User: Which surface of the target does this antibody Fv cover? The target is an antibiotic biosynthesis monooxygenase from an unclassified Nocardioides.

Target sequence: MLVVNRFRVSEHDVASFRARVEEAHALLAACAGYVEGTVGRNVDQPDLWLLTTRWANVGSYRRALSSYDVKLGAWELLGTALDEPSAYEVVEPGGELNEPLARET

Starting Fv: VH: QVQLVQSGAEVKKPGSSVKVSCKASGGNFMFFSYSWVRQAPGQGLEYLGWIEPFDDETKYNEKFKGRVTITADKSTSTAYMELSSLRSEDTAVYYCARDAGSGGADSNAFAYWGQGTMVTVSS VL: DVVMTQSPLSLPVTLGQPASISCRSSQSLLHSNGDTGLYWFQQRPGQSPRRLIYKASNRSSGVPDRFSGSGSGTDFTLKISRVEAEDVGVYYCMQALQHPYTFGQGTKLEIK

Computed backbone of the complex, before any changes:
Amino acid sequence: MLVVNRFRVSEHDVASFRARVEEAHALLAACAGYVEGTVGRNVDQPDLWLLTTRWANVGSYRRALSSYDVKLGAWELLGTALDEPSAYEVVEPGGELNEPLARET
Amino acid sequence: QVQLVQSGAEVKKPGSSVKVSCKASGGNFMFFSYSWVRQAPGQGLEYLGWIEPFDDETKYNEKFKGRVTITADKSTSTAYMELSSLRSEDTAVYYCARDAGSGGADSNAFAYWGQGTMVTVSS
Amino acid sequence: DVVMTQSPLSLPVTLGQPASISCRSSQSLLHSNGDTGLYWFQQRPGQSPRRLIYKASNRSSGVPDRFSGSGSGTDFTLKISRVEAEDVGVYYCMQALQHPYTFGQGTKLEIK
């Protein structure tokens, strides 16, 4: 399970954003099923940032987002992300694809 | 910038249904909740219910006895409120408002409102 | 349901004078985390509601500092230190501690 959240951050907000995204990342990293994650800044558009995280499965990601500490400490930051689909299944070479579900993630 | 844009005014007959839309922009839709509030002409504000698009959890004001259905479409960042079995006393302006979500900061709670949708129920 | 009672329901005020609006809840709005689920809104004629105060005493961004909220438990007050012409409208308190959320009846502020 791969999650990509992108953010538009003005230069005067960079210091506060960095603190908030690292706090959100640390809270996610403490959850069961977290695998790895990275905060990045676009090299061509320095106001474009991302948080990418990898999870054991969709269930572990959803449980992490619904946990008390993540809601209190991360949802405000995640809510400022660009309004775009963020959750992806990992596609391995030669792997089978999951059937699309009626319910969205 | 956060913006909530609602669908246009509607005139309905008693016994029919109305579905009002609320398109959100300026944030990640699923990390907030969306509340619906109405105001009859010359009257105060009345809460209808709420949805959190993250898991489609809803809560309704039981006054409406299941006549209200609130849904969300994450692919279009749009919340909907449907009111069925319309009566003349349902004539009101219907507002959507963005709340902080179950984990969000209270500084976001009800900070952004749609422009309102007039629904007139008359024979 | 939590009942919210405002007083007065009509408030004529002379320009430049203070105004005070009371809101009482039928039960405490204090959350176990120490926050208070009380909000104040302004609705100017023909407009959508605008949030003035959140968590009883926190002023929203862009709201002039002549507006202040106070109170705790079941008794709350919105104060305007010096009323201006643009303050005409209806003011609502709302509780958001417990579902369903409920509003006071509204207080219509008018300039004498």

Advisor: It covers a helical patch running from target Arg62 to Gly79, including Leu65, Lys71 and Trp75, and the following loop at Ala81 and Asp83. The starting contacts all come from the heavy chain. Numbering is sequential along each chain. Every structure and binding effect here is a computed estimate that only experiments could confirm.

User: With the starting Fv as the reference, what does heavy-chain Phe31Met do?

Advisor: Phe31, in CDR-H1, rests against target Leu65, Trp75, Leu78 and Gly79. The change is predicted to be very harmful, leaving no reliable binding pose. Methionine is also hydrophobic, so this patch probably needs the ring's breadth and rigidity.

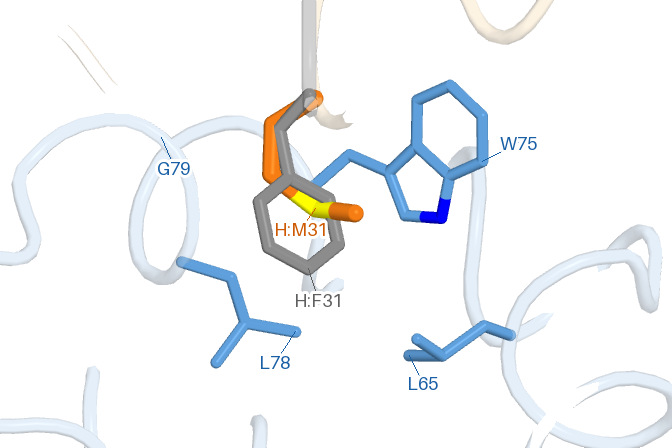
Heavy-chain Phe31Met, with the old side chain gray, the new one orange, and target Leu65, Trp75, Leu78 and Gly79 blue. Each close-up shows one of several predicted models, with close polar atoms joined by dashes; the discussion ignores those that don't recur across predictions.

User: And heavy-chain Gly27Ile + Phe54Ser?

Advisor: Gly27, in CDR-H1, grazes target Gly79, Ala81 and Asp83, while Phe54, in CDR-H2, lies against Arg62, Leu65, Ser66 and Trp75. This pair is predicted to be very harmful, and the mutant cannot be placed with confidence. Serine gives up a large nonpolar surface and isoleucine may crowd its loop, so either could be responsible.

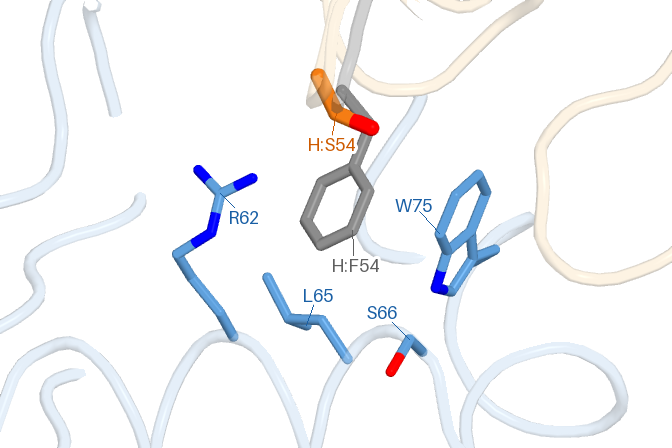
Heavy-chain Phe54Ser laid onto the reference pose, with target Arg62, Leu65, Ser66 and Trp75.

User: What about heavy-chain Met30Gln?

Advisor: Met30, in CDR-H1, only brushes target Tyr61, Leu65 and Trp75. Glutamine is predicted to be harmless, with no gain, so the reference stays. It still brushes Trp75. Elsewhere, heavy-chain Ser102 stops packing against target Lys71, and heavy-chain Lys74 nears the similarly charged target Arg62. Methionine apparently contributes little here.

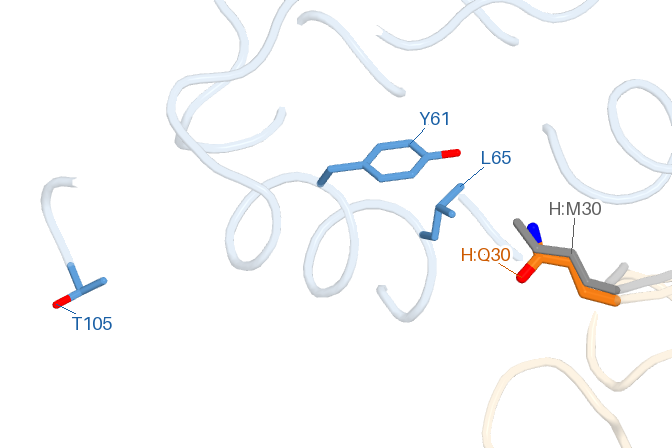
Heavy-chain Met30Gln with target Tyr61, Leu65 and Thr105.

User: Heavy-chain Ala105Gly?

Advisor: Ala105, in CDR-H3, sits against target Glu76. Removing its methyl group is predicted to be harmless, but the change is not kept. Glycine hardly reaches Glu76, which suggests that this contact matters little.

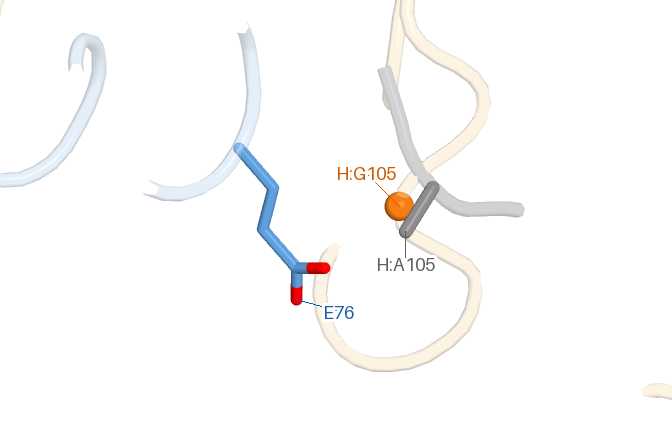
Heavy-chain Ala105Gly beside target Glu76.

User: How does heavy-chain Asn28Tyr fare?

Advisor: Asn28, in CDR-H1, nestles against target Gly79 and Ala81, making backbone-to-backbone hydrogen bonds with both. Tyrosine is predicted to be very harmful, and no convincing pose remains. Those bonds require the chains to come close, which a bulky ring may prevent.

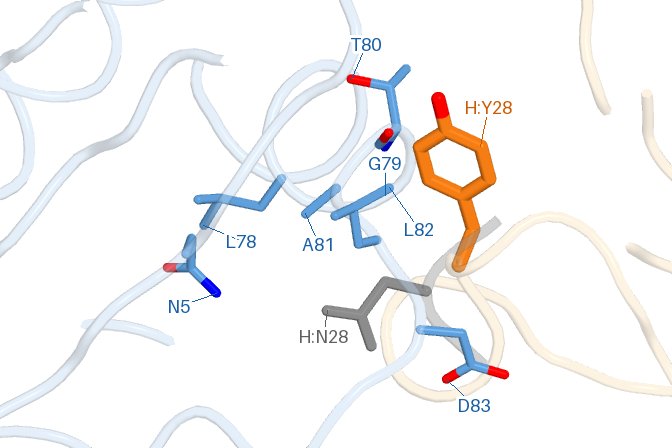
Heavy-chain Asn28Tyr laid onto the reference pose, with target Asn5 and Leu78 through Asp83.

User: And heavy-chain Asn28Leu + Ala105Ser?

Advisor: Asn28 holds target Gly79 and Ala81, and Ala105 meets Glu76. Together the changes are predicted to be very harmful, with no dependable pose. Leucine is the likelier cause, since position 105 tolerates glycine, though it is not isolated. It is close to asparagine in size, so polarity or shape may matter at position 28 as well as bulk.

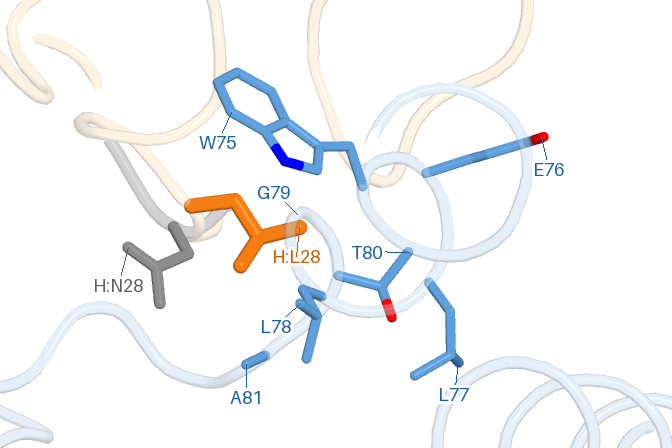
Heavy-chain Asn28Leu laid onto the reference pose, with target Trp75 through Ala81.

User: What happens with heavy-chain Glu52Arg + Gly104Leu?

Advisor: Glu52, in CDR-H2, leans on target Trp75, which Gly104 in CDR-H3 just grazes. The combination is predicted to be harmless, and the reference stands. Arg52 keeps the Trp75 contact but sits near the positive target Lys71, while Leu104 reaches target Tyr68 and Leu72.

Heavy-chain Phe54 and Ser107 gain hydrogen bonds to target Arg62 and Glu76, respectively. However, heavy-chain Ser102 loses its bond to Lys71, and heavy-chain Asp106 approaches the negative Glu76. Gains and costs may cancel.

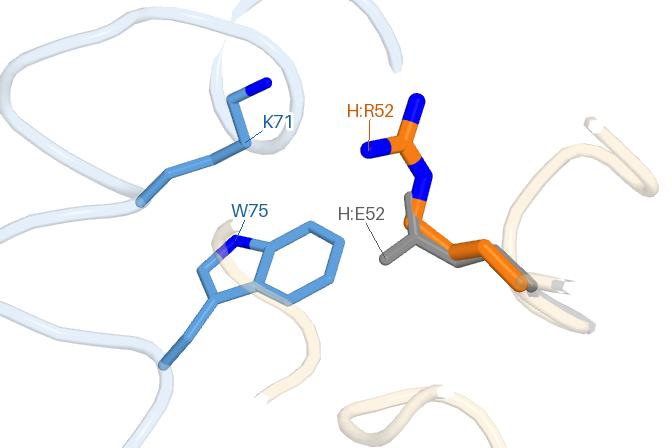
Heavy-chain Glu52Arg with target Lys71 and Trp75.

User: Heavy-chain Gly27Met + Glu52Trp?

Advisor: Gly27 skims target Gly79, Ala81 and Asp83, and Glu52 meets Trp75. These changes are predicted to be very harmful. With no trustworthy pose, the cause is uncertain, but both add bulk where room may be limited.

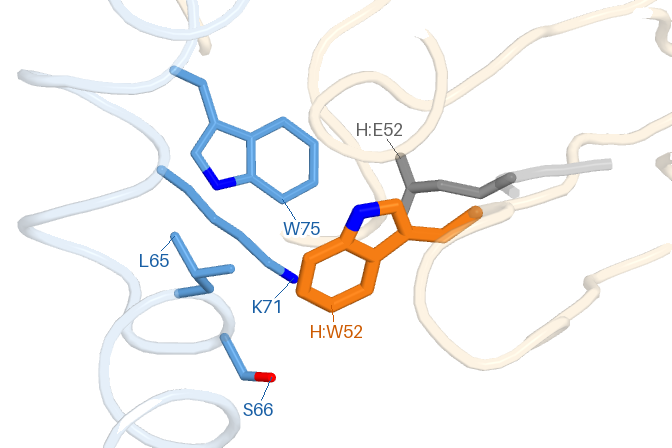
Heavy-chain Glu52Trp with target Leu65, Ser66, Lys71 and Trp75.

User: What about heavy-chain Asp55Tyr?

Advisor: Asp55, in CDR-H2, has no consistent contact with the target. Tyrosine is predicted to be harmful, though less severely than the previous pair, and the pose becomes uncertain. The contacts do not explain this loss.

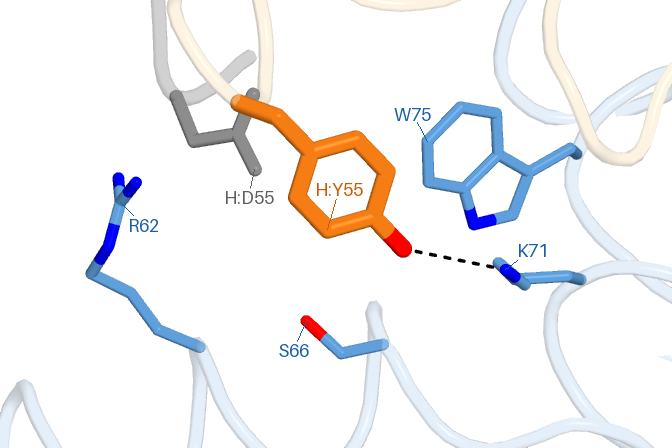
Heavy-chain Asp55Tyr with target Arg62, Ser66, Lys71 and Trp75.

User: And heavy-chain Phe29Ala + Glu52Met?

Advisor: The backbone of Phe29, in CDR-H1, hydrogen-bonds to target Asp83, and Glu52 lies against Trp75. Replacing both is predicted to be very harmful, and no clear pose emerges. Alanine could make the same backbone bond, so the ring may be needed to shape the loop. Losing the charge at position 52 could also contribute.

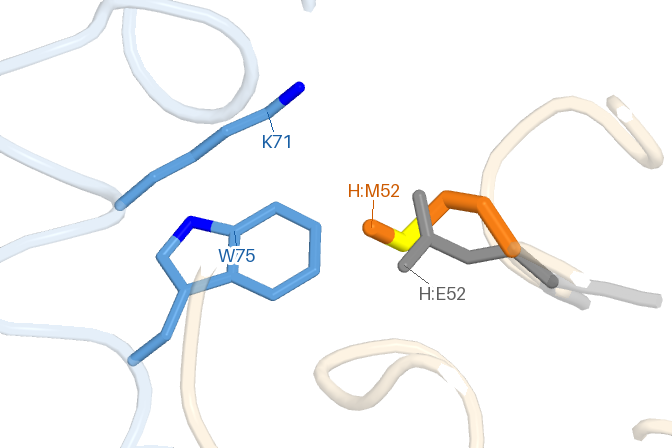
Heavy-chain Glu52Met with target Lys71 and Trp75.

User: How about heavy-chain Phe31Ile + Ser102Asp?

Advisor: Phe31 covers the hydrophobic patch around target Trp75, while Ser102, in CDR-H3, touches and hydrogen-bonds to Lys71. The pair is predicted to be very harmful, leaving the mutant without a credible pose. Aspartate might suit a nearby lysine, so suspicion falls on the missing ring, as with Phe31Met, although the effects are not separated.

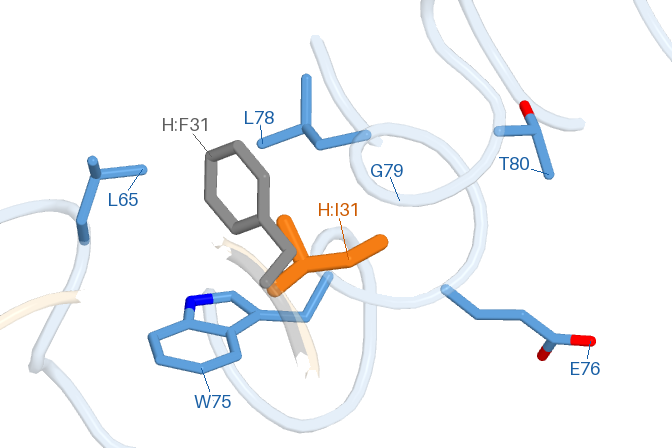
Heavy-chain Phe31Ile laid onto the reference pose, with target residues including Leu65, Trp75, Leu78 and Gly79.

User: And heavy-chain Gly27Phe + Phe54Lys?

Advisor: Gly27 lies just within reach of target Gly79, Ala81 and Asp83, and Phe54 covers target Arg62, Leu65, Ser66 and Trp75. Making both changes is predicted to be very harmful, and the model finds no reliable placement. Lysine would replace a nonpolar ring with a positive charge near target Arg62, while phenylalanine may not fit where glycine sits. Either could account for the loss.

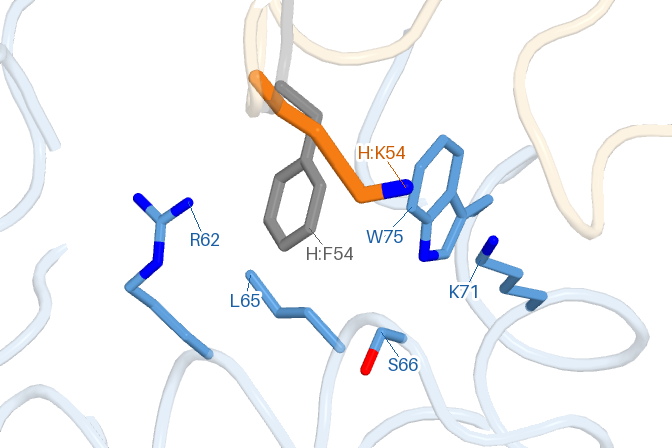
Heavy-chain Phe54Lys laid onto the reference pose, with target Arg62, Leu65, Ser66, Lys71 and Trp75.

User: What does heavy-chain Asp99Asn + Gly104Phe do?

Advisor: Both lie in CDR-H3, where Asp99 makes no lasting target contact and Gly104 grazes target Trp75. The pair is predicted to be helpful, and this mutant becomes the reference.

Neither new residue holds a steady contact, but others shift. Heavy-chain Glu52 forms a salt bridge with target Lys71 as heavy-chain Ser102 loses its hydrogen bond there. Heavy-chain Asn28 bonds to the backbone of target Leu82, and heavy-chain Phe54 reaches target Tyr61. The benefit may come indirectly through loop shape, and neither change can be credited alone.

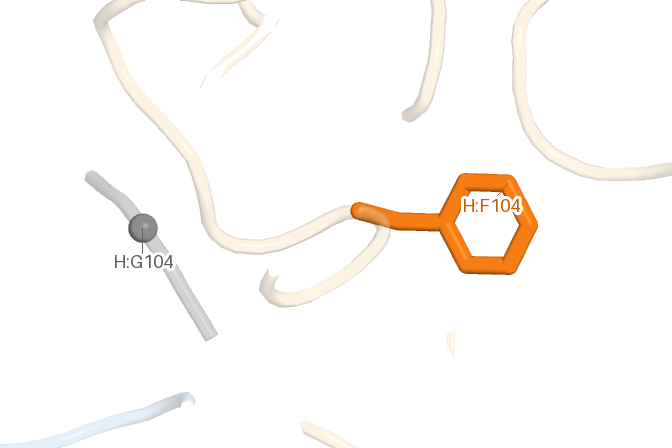
Heavy-chain Gly104Phe, with the old binder laid onto the new pose and no target residue close enough to draw.

User: And heavy-chain Met30Arg + Ser102Ala on that reference?

Advisor: Here Met30 lightly touches target Trp75 and Ser86, and Ser102 rests on Lys71. These changes are predicted to be helpful, and both join the reference.

Arg30 only brushes target Trp75 and Thr105, while Ala102 settles against Trp75. Heavy-chain Asp55 gains a hydrogen bond to target Ser66 and heavy-chain Phe104 meets target Leu72, though heavy-chain Asn28 loses its backbone bond to target Ala81. With the serine's hydrogen bond already gone, alanine may better suit the nonpolar surroundings, but arginine could share the credit.

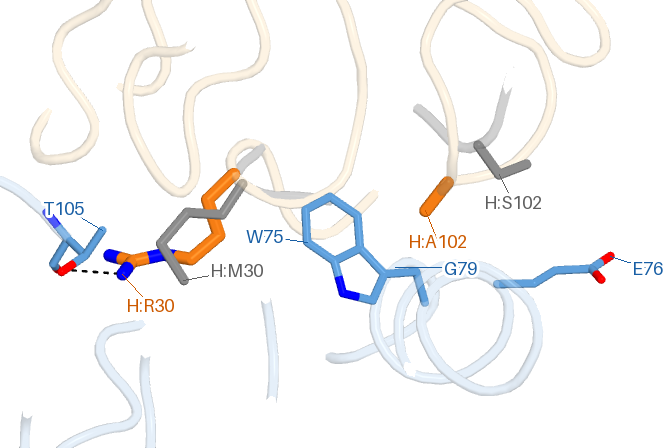
Heavy-chain Met30Arg + Ser102Ala, with the old binder laid onto the new pose beside target Trp75, Glu76, Gly79 and Thr105.

User: What about heavy-chain Ala100Gly?

Advisor: Ala100, in CDR-H3, has no regular contact with the target. Glycine is predicted to be helpful and is carried forward, although it makes no steady contact either.

Heavy-chain Ala102 trades target Trp75 for Leu72, heavy-chain Asn28 closes against target Asp83, and light-chain Asn33 hydrogen-bonds to target Tyr68. Heavy-chain Phe104 loses contact with target Tyr68 and Lys71. Glycine's backbone freedom may let the loop settle differently.

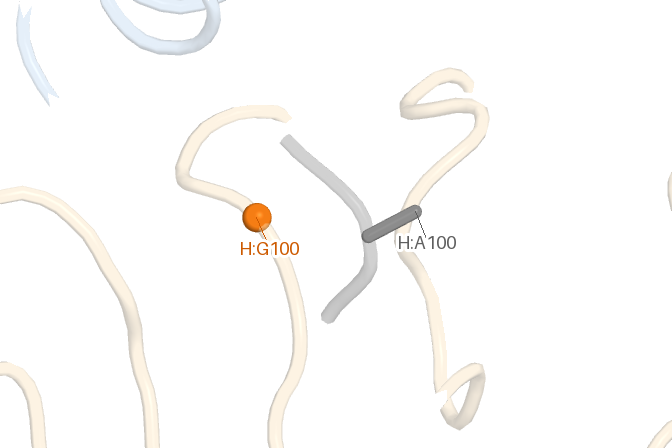
Heavy-chain Ala100Gly, with the old binder laid onto the new pose and no target residue near enough to draw.

User: Which design is best overall?

Advisor: The mutant carrying heavy-chain Met30Arg + Asp99Asn + Ala100Gly + Ser102Ala + Gly104Phe. It is predicted to be far better than the starting Fv, with a confidently modelled interface.

Final Fv: VH: QVQLVQSGAEVKKPGSSVKVSCKASGGNFRFFSYSWVRQAPGQGLEYLGWIEPFDDETKYNEKFKGRVTITADKSTSTAYMELSSLRSEDTAVYYCARNGGAGFADSNAFAYWGQGTMVTVSS VL: DVVMTQSPLSLPVTLGQPASISCRSSQSLLHSNGDTGLYWFQQRPGQSPRRLIYKASNRSSGVPDRFSGSGSGTDFTLKISRVEAEDVGVYYCMQALQHPYTFGQGTKLEIK

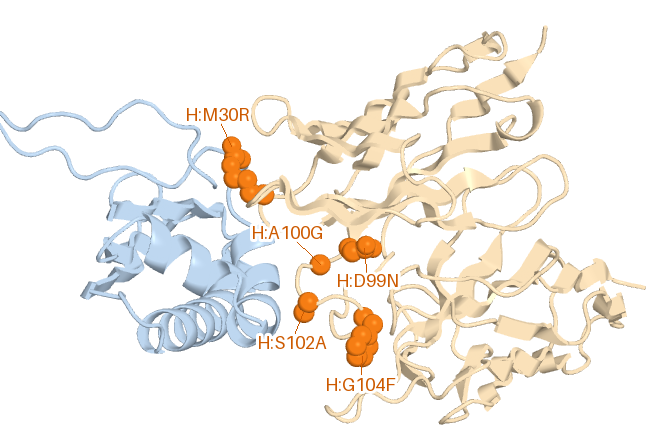
The whole final complex, with the target pale blue, the binder pale orange, and side chains that differ from the start as orange spheres.

User: So what does this target want from a binder?

Advisor: The predictions favor aromatic rings around target Trp75, supplied by heavy-chain Phe31 and Phe54, with the clearer evidence for Phe31. Along target Gly79 to Asp83, they favor close hydrogen bonding through the compact, polar heavy-chain Asn28, the Phe29 backbone and framework Ser77.

Complementary charges surround this core. In the final model, heavy-chain Glu52, Arg30 and Lys74 pair with target Lys71, Asp83 and Glu104, respectively, although heavy-chain Asp56 also lies near the negative Glu104. In CDR-H3, the favored combination is small residues at 100 and 102 together with Asn99 and Phe104. Ala102 then rests on target Lys71 and Leu72, and light-chain Asn33 reaches target Tyr68.

On the heavy chain, the predictions argue against losing the ring at 31 or placing tyrosine at 28 or 55. Enlarging Gly27, removing the rings at 29 or 54, and putting leucine at 28 or tryptophan or methionine at 52 also look risky, though that evidence comes only from paired changes.